Scientist: The target is a bacterial UBP-type domain-containing protein: MSDSHGTKDDNDGSGGFHAIDQSVPPSGTGCVECDRDGSWWVHLRRCAACGHIGCCDDSINRHATAHAEQTGHRIIQSFEPGEDWFWDYTEQRFVSGPRLAPPDSRPESQPVPGPAGRVPENWLEIVQSQDGPHT

The starting nanobody, numbered sequentially, is: ELQLVESGGGLVQAGGSLTVSCAASGDISEIKYEGWSRQAPGKERELVAEITSSGYTKYADTVKGRFTISRDNAKNTLYLQMNSLKPEDTAMYYCAASLGPQRLGKGAHWGQGTQVTVSG

Predicted structure:
């Protein structure tokens, strides 16, 4: 679902325009940091500014959020097949966005949680027991 | 506060159909994701189906083609239509909702569950 454009000033929100670069392909098909560290992810997110692929906030490591915090890149898109929504970390809401450079998602044949061989058998219990935002 | 209440469970014969429902109340305008999980006796909880506020759906392989998730926005109710039920579908069915892209764990709100029992 797309939300309305969220800035009061038309082009003074130009950081929003620079928050998305349609020309940048994803960094790969796995979470950059998890692949480096031998860890695992639940779902994958794509930084809309630089193409960094990081693990989602259901994952134990939450690398996509860490990347956004470290770089100031506030917009991600789902990297899961069949999902094209964008999330704005600053506004904490789904937003609309353009089609980004292919591929649109990880391959459907690639499992999630992933990657194969690193996911504990009790992964769902692990993620359901970890602390999350209060609501 | 967001509250979720499941209903519609019961006993059904193998090959039959059943719809379970999840009524949401409270801060419902902020829901971005909803879904169904299930837990059979002696087994770990399994994700069954999910739907986003934009209408995208996803299903576990074990239920594809048999189960359909849907939402009635006017009634603020999430449904799971279950067809061609098998004894293996016997479980407590839980709905969940999230205010963001998280769908699991403490970042989601959970209902108390509704029991589905498939005999025969």
């Amino acid at each position: 679902m797309s939300d309305s454009h969220g800035t009061k000033d038309d082009n003074d929100g130009s950081g929003g325009f620079h928050a998305i670069d349609q020309s940048v392909p994803p960094s790969g098909t796995g979470c950059v940091e998890c692949d480096r560290d031998g860890s695992w992810w639940v779902h994958l997110r794509r930084c809309a500014a630089c193409g960094h692929i990081g693990c989602c906030d259901d994952s134990i490591n939450r690398h996509a959020t860490a990347h956004a915090e470290q770089t100031g890149h506030r917009i991600i898109q789902s990297f899961e097949p069949g999902e094209d929504w964008f999330w704005d970390y600053t506004e904490q809401r789904f937003v609309s966005g353009p089609r980004l450079a292919p591929p649109d998602s990880r391959p459907e044949s690639q499992p999630v949680p992933g990657p194969a061989g690193r996911v504990p058998e009790n992964w769902l219990e692990i993620v359901q027991s970890q602390d999350g935002p209060h609501t | 506060e967001l509250q979720l209440v499941e209903s519609g469970g019961g006993l059904v014969q193998a090959g039959g159909s059943l719809t379970v429902s999840c009524a949401a109340s409270g801060d419902i305008s902020e829901i971005k994701y909803e879904g169904w999980s299930r837990q059979a006796p002696g087994k770990e909880r399994e994700l069954v189906a999910e739907i986003t506020s934009s209408g995208y759906t996803k299903y576990a392989d074990t239920v594809k083609g048999r189960f359909t998730i849907s939402r009635d926005n006017a009634k603020n109710t999430l449904y799971l239509q279950m067809n061609s039920l098998k004894p293996e579908d016997t479980a407590m069915y839980y709905c969940a909702a999230s205010l963001g892209p998280q769908r699991l764990g403490k970042g989601a709100h959970w209902g108390q569950g509704t029991q589905v029992t498939v005999s025969g």

Colleague: All structures and binding effects here are inferred by computation, not observed.

Scientist: What does p.Leu104Tyr do? In CDR3, Leu104 touches target Asp58, Leu124 and Val127.

Colleague: Predicted binding is far stronger, making this the working design. The pose shifts, and Tyr104 contacts target Val42, His43, Asp58, Trp123 and Leu124, keeping a backbone hydrogen bond to Asp58. The larger ring probably fills this mostly hydrophobic patch better.

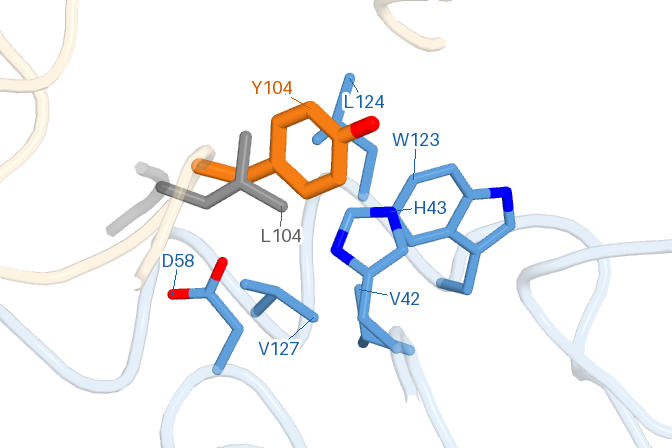
Position 104 with p.Leu104Tyr, old side chain gray and new orange, near target Val42, His43, Asp58, Trp123 and Leu124 in blue. Dashes in these pictures mark polar contacts in a single prediction; the text counts only contacts that most of the models share.

Scientist: And p.Lys32Phe in CDR1, where lysine rests against target Phe94?

Colleague: Predicted binding is about the same, so lysine stays. Phenylalanine also reaches target Trp85, but contacts lost in CDR2 may offset that.

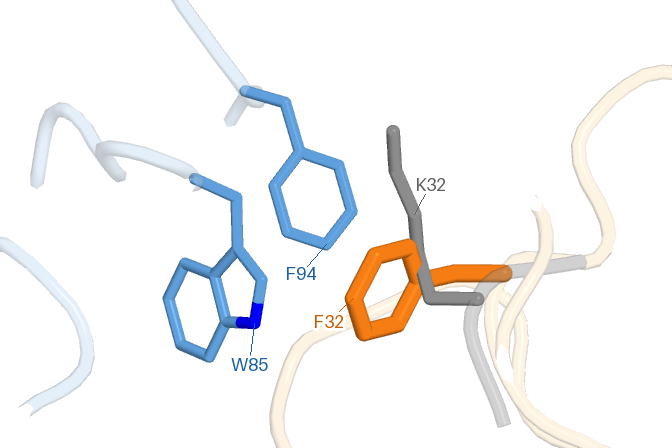
The p.Lys32Phe change beside target Trp85 and Phe94.

Scientist: Binder Leu99 only grazes target Phe94. What about p.Leu99Lys?

Colleague: Predicted binding is stronger, and the change is kept. Lysine also just grazes Phe94, so the contacts don't explain the gain.

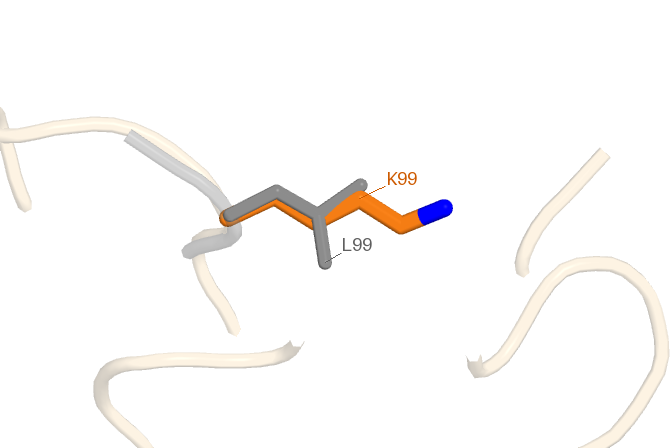
The p.Leu99Lys change, with no target residue near enough to draw.

Scientist: What happens with p.Tyr104Met? The tyrosine now lies against target Val42, His43, Trp123 and Leu124.

Colleague: Predicted binding becomes far weaker. The pose shifts, and methionine keeps the backbone bond to Asp58 but loses His43 and Leu124. A flexible chain seems a poor substitute for the broad ring.

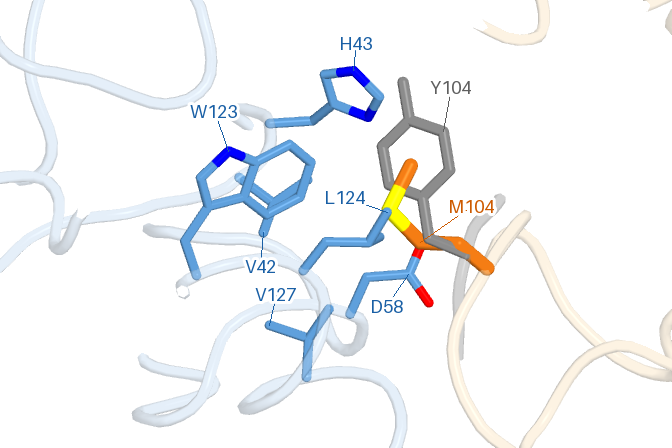
The p.Tyr104Met change among target Val42, His43, Trp123 and Leu124.

Scientist: Binder Tyr33 has no steady target contact at this point. How does p.Tyr33Lys fare?

Colleague: It gives far weaker predicted binding, despite a new salt bridge to target Glu83. Binder Pro101 loses contact with target Phe94, so the ring at 33 may help support CDR3.

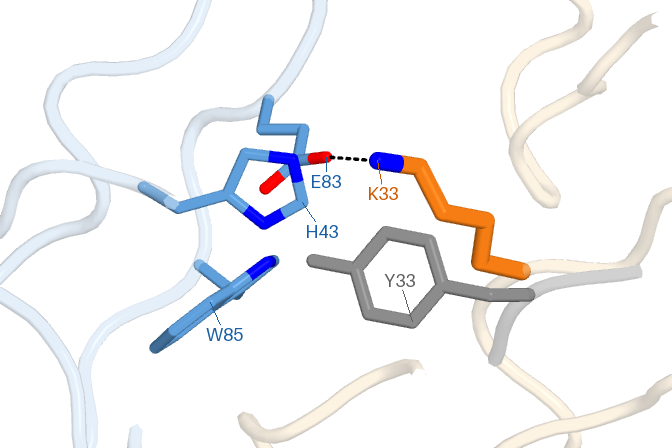
The p.Tyr33Lys change near target His43, Glu83 and Trp85.

Scientist: And p.Lys106Ala, where lysine touches target Gly132?

Colleague: Predicted binding is essentially unchanged, so Lys106 remains. Alanine merely brushes target Gln130 through Pro133, suggesting the long side chain adds little.

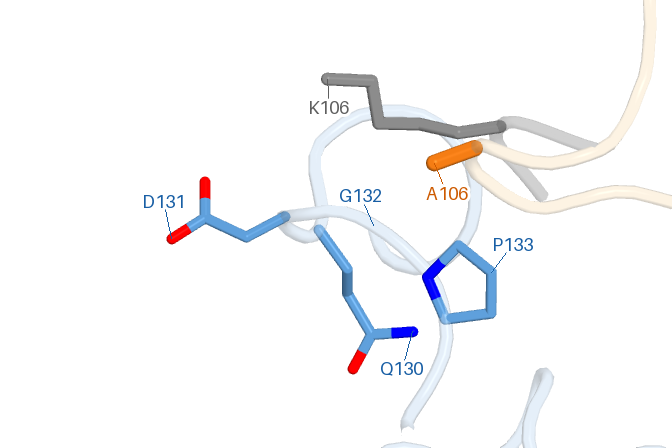
The p.Lys106Ala change beside target Gln130 through Pro133.

Scientist: Suppose p.Lys32Phe, p.Tyr33Phe and p.Thr52Leu come together. Lys32 touches target Phe94, Tyr33 has no steady partner, and Thr52 skims target Glu83.

Colleague: Predicted binding is stronger, and this becomes the working design. Phe32 meets target Trp85 and Phe94, Leu52 settles against Glu83, and Phe33 still lacks a steady partner. Added packing may help, but no single change can take the credit, and p.Lys32Phe alone makes little difference in the earlier design.

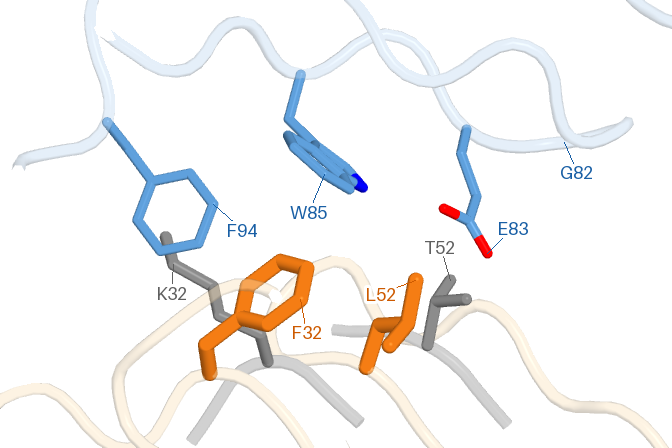
The p.Lys32Phe and p.Thr52Leu changes near target Glu83, Trp85 and Phe94.

Scientist: What about p.Tyr104His, p.Gly107Tyr and p.His109Ser? Tyr104 occupies its hydrophobic patch, while the other two make no steady contact.

Colleague: That design has far weaker predicted binding. His104 retains target Asp58, Trp123 and Leu124 but loses Val42 and His43, and the others gain no steady partner. The smaller ring is a plausible cause, though it isn't isolated.

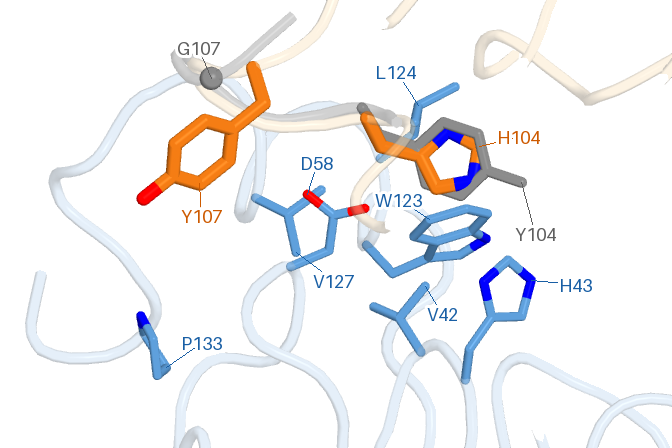
The p.Tyr104His and p.Gly107Tyr changes with target Val42, His43, Trp123 and Pro133.

Scientist: How about p.Pro101Trp, p.Gln102Asp and p.Tyr104Asn? Pro101 sits against target Trp85, Trp87 and Phe94, Gln102 against target Asp57 and Asp58, and Tyr104 in its patch.

Colleague: Predicted binding is far weaker. No reliable pose emerges, so there are no contacts to read. Crowding at 101, charge repulsion at 102 and lost packing at 104 could each contribute.

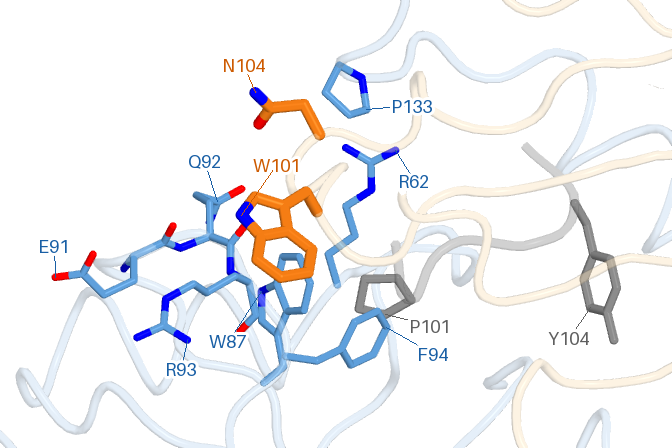
The p.Pro101Trp and p.Tyr104Asn changes laid onto the earlier pose, with target Arg62, Trp87, Phe94 and Pro133.

Scientist: In CDR2, Lys58 lies near target Arg106, another positive charge. What does p.Lys58Val do?

Colleague: Predicted binding holds about level, and lysine stays. Valine removes the like-charge pairing but makes no steady contact, so that repulsion probably costs little.

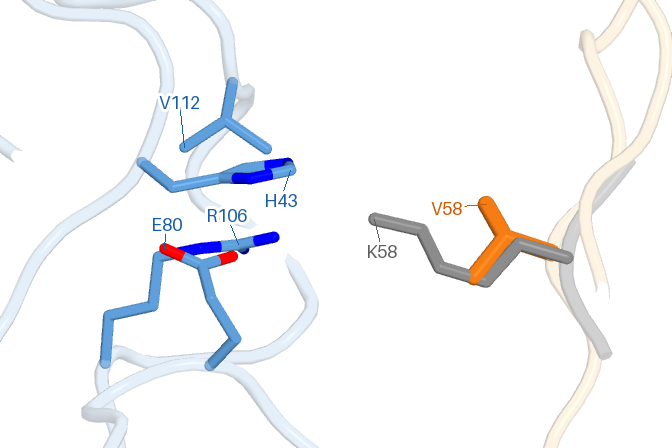
The p.Lys58Val change near target His43, Glu80, Arg106 and Val112.

Scientist: And p.Lys58His with p.Gln102Tyr and p.Gly105Glu? Lys58 neighbours target Arg106, Gln102 hydrogen-bonds to target Asp57's backbone, and Gly105's backbone bonds to target Asp58.

Colleague: Together they give weaker predicted binding. His58 has no steady contact, Glu105 keeps the backbone bond, and both Tyr102 and Glu105 touch target His134. Losing the Asp57 bond may matter, as may adding negative charge near Asp58.

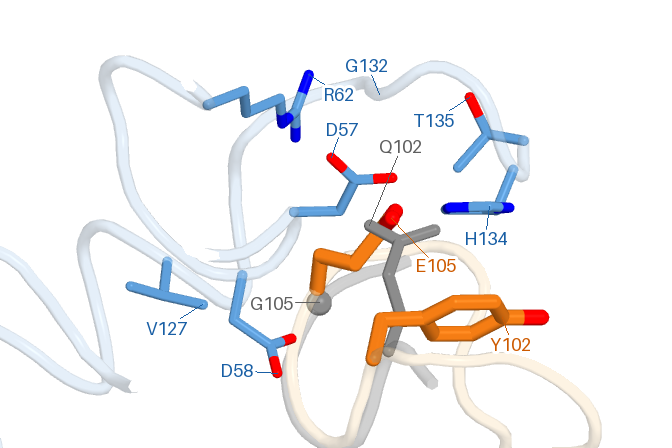
The p.Gly105Glu and p.Gln102Tyr changes near target Asp57, Asp58 and His134.

Scientist: What if p.Gln102Asn shortens the side chain touching target Asp57 and Asp58?

Colleague: Predicted binding is much the same, so glutamine stays. Asparagine keeps both contacts and the bond to Asp57's backbone, so either amide appears to fit.

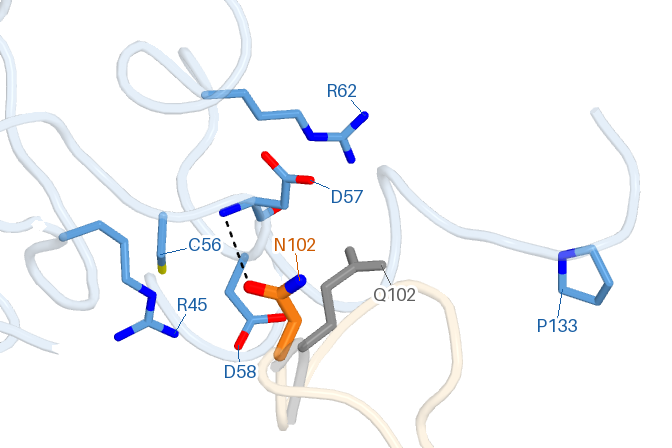
The p.Gln102Asn change beside target Asp57, Asp58 and Arg62.

Scientist: And p.Gln102Asn combined with p.Glu30Ser and p.Gly107Pro, at two positions without steady contacts?

Colleague: Again predicted binding is similar, and the working design stands. Ser30 has no steady partner, and Pro107 grazes target Pro133. Asn102 touches target Asp57 and Asp58 without the hydrogen bond, suggesting that bond is dispensable.

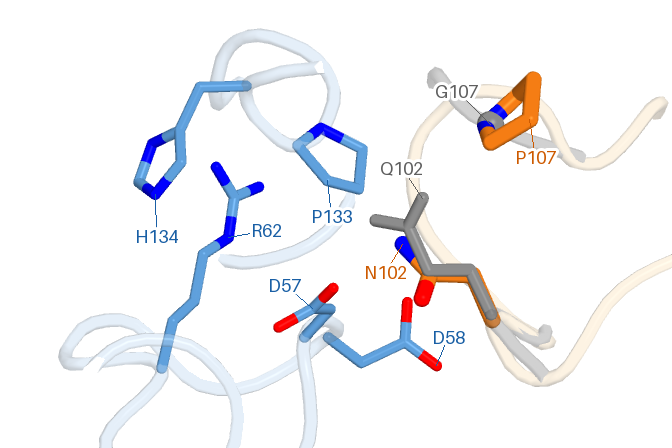
The p.Gln102Asn and p.Gly107Pro changes near target Asp57, Asp58 and Pro133.

Scientist: What does p.Pro101Leu do, where proline meets target Trp85, Trp87 and Phe94?

Colleague: Predicted binding turns far weaker, with no dependable pose. Leucine is hydrophobic too, so proline's compact shape or its restraint on the loop probably matters.

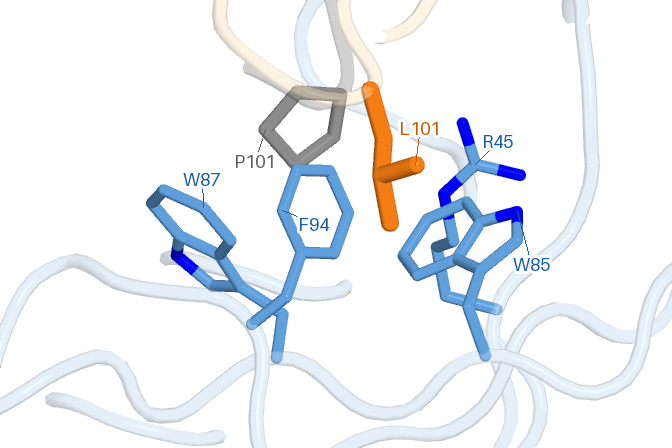
The p.Pro101Leu change laid onto the earlier pose, with target Trp85, Trp87 and Phe94.

Scientist: And p.Gln102Tyr alone, replacing the glutamine against target Asp57 and Asp58?

Colleague: The result is weaker predicted binding. Tyrosine loses Asp57 and hardly reaches Asp58, so the bulky ring seems to fit poorly where both amides sit comfortably.

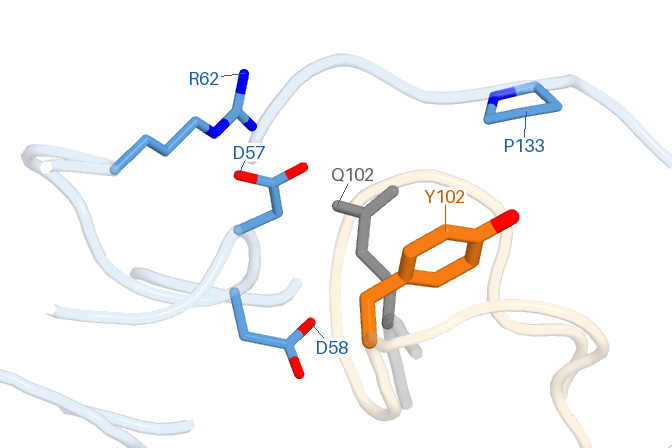
The p.Gln102Tyr change near target Asp57, Asp58 and Arg62.

Scientist: Which design ranks best overall?

Colleague: The one carrying p.Lys32Phe, p.Tyr33Phe, p.Thr52Leu, p.Leu99Lys and p.Leu104Tyr, with far stronger predicted binding than the start: ELQLVESGGGLVQAGGSLTVSCAASGDISEIFFEGWSRQAPGKERELVAEILSSGYTKYADTVKGRFTISRDNAKNTLYLQMNSLKPEDTAMYYCAASKGPQRYGKGAHWGQGTQVTVSG

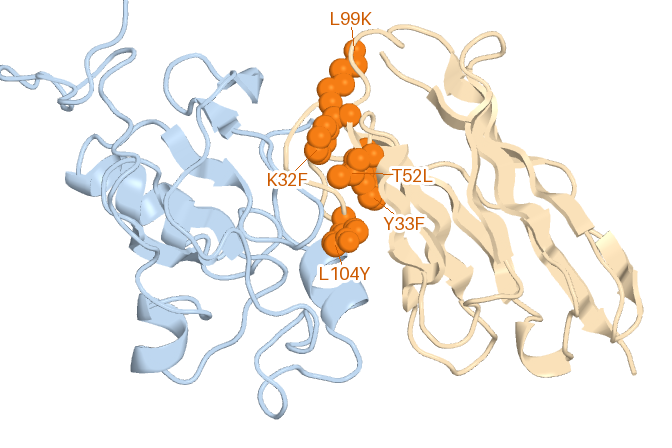
The final complex, target pale blue and binder pale orange, with side chains that differ from the start as orange spheres.

Scientist: What does this target want from a binder?

Colleague: The predictions favor an interface carried by CDR3: tyrosine at 104 spanning target Val42, His43, Trp123 and Leu124, proline at 101 against the target's aromatic cluster, and glutamine or asparagine at 102. In the modelled complex, the backbone of binder residues 103 to 105 bonds to target Asp58, and binder Arg103 forms a salt bridge with target Glu83.

They also favor lysine at 99 and, as a group, phenylalanines at 32 and 33 with leucine at 52. Binder positions 58 and 106 look tolerant. They argue against methionine at 104, and probably other smaller residues there, as well as leucine at 101, tyrosine at 102, and trading the ring at 33 for lysine, even for a salt bridge.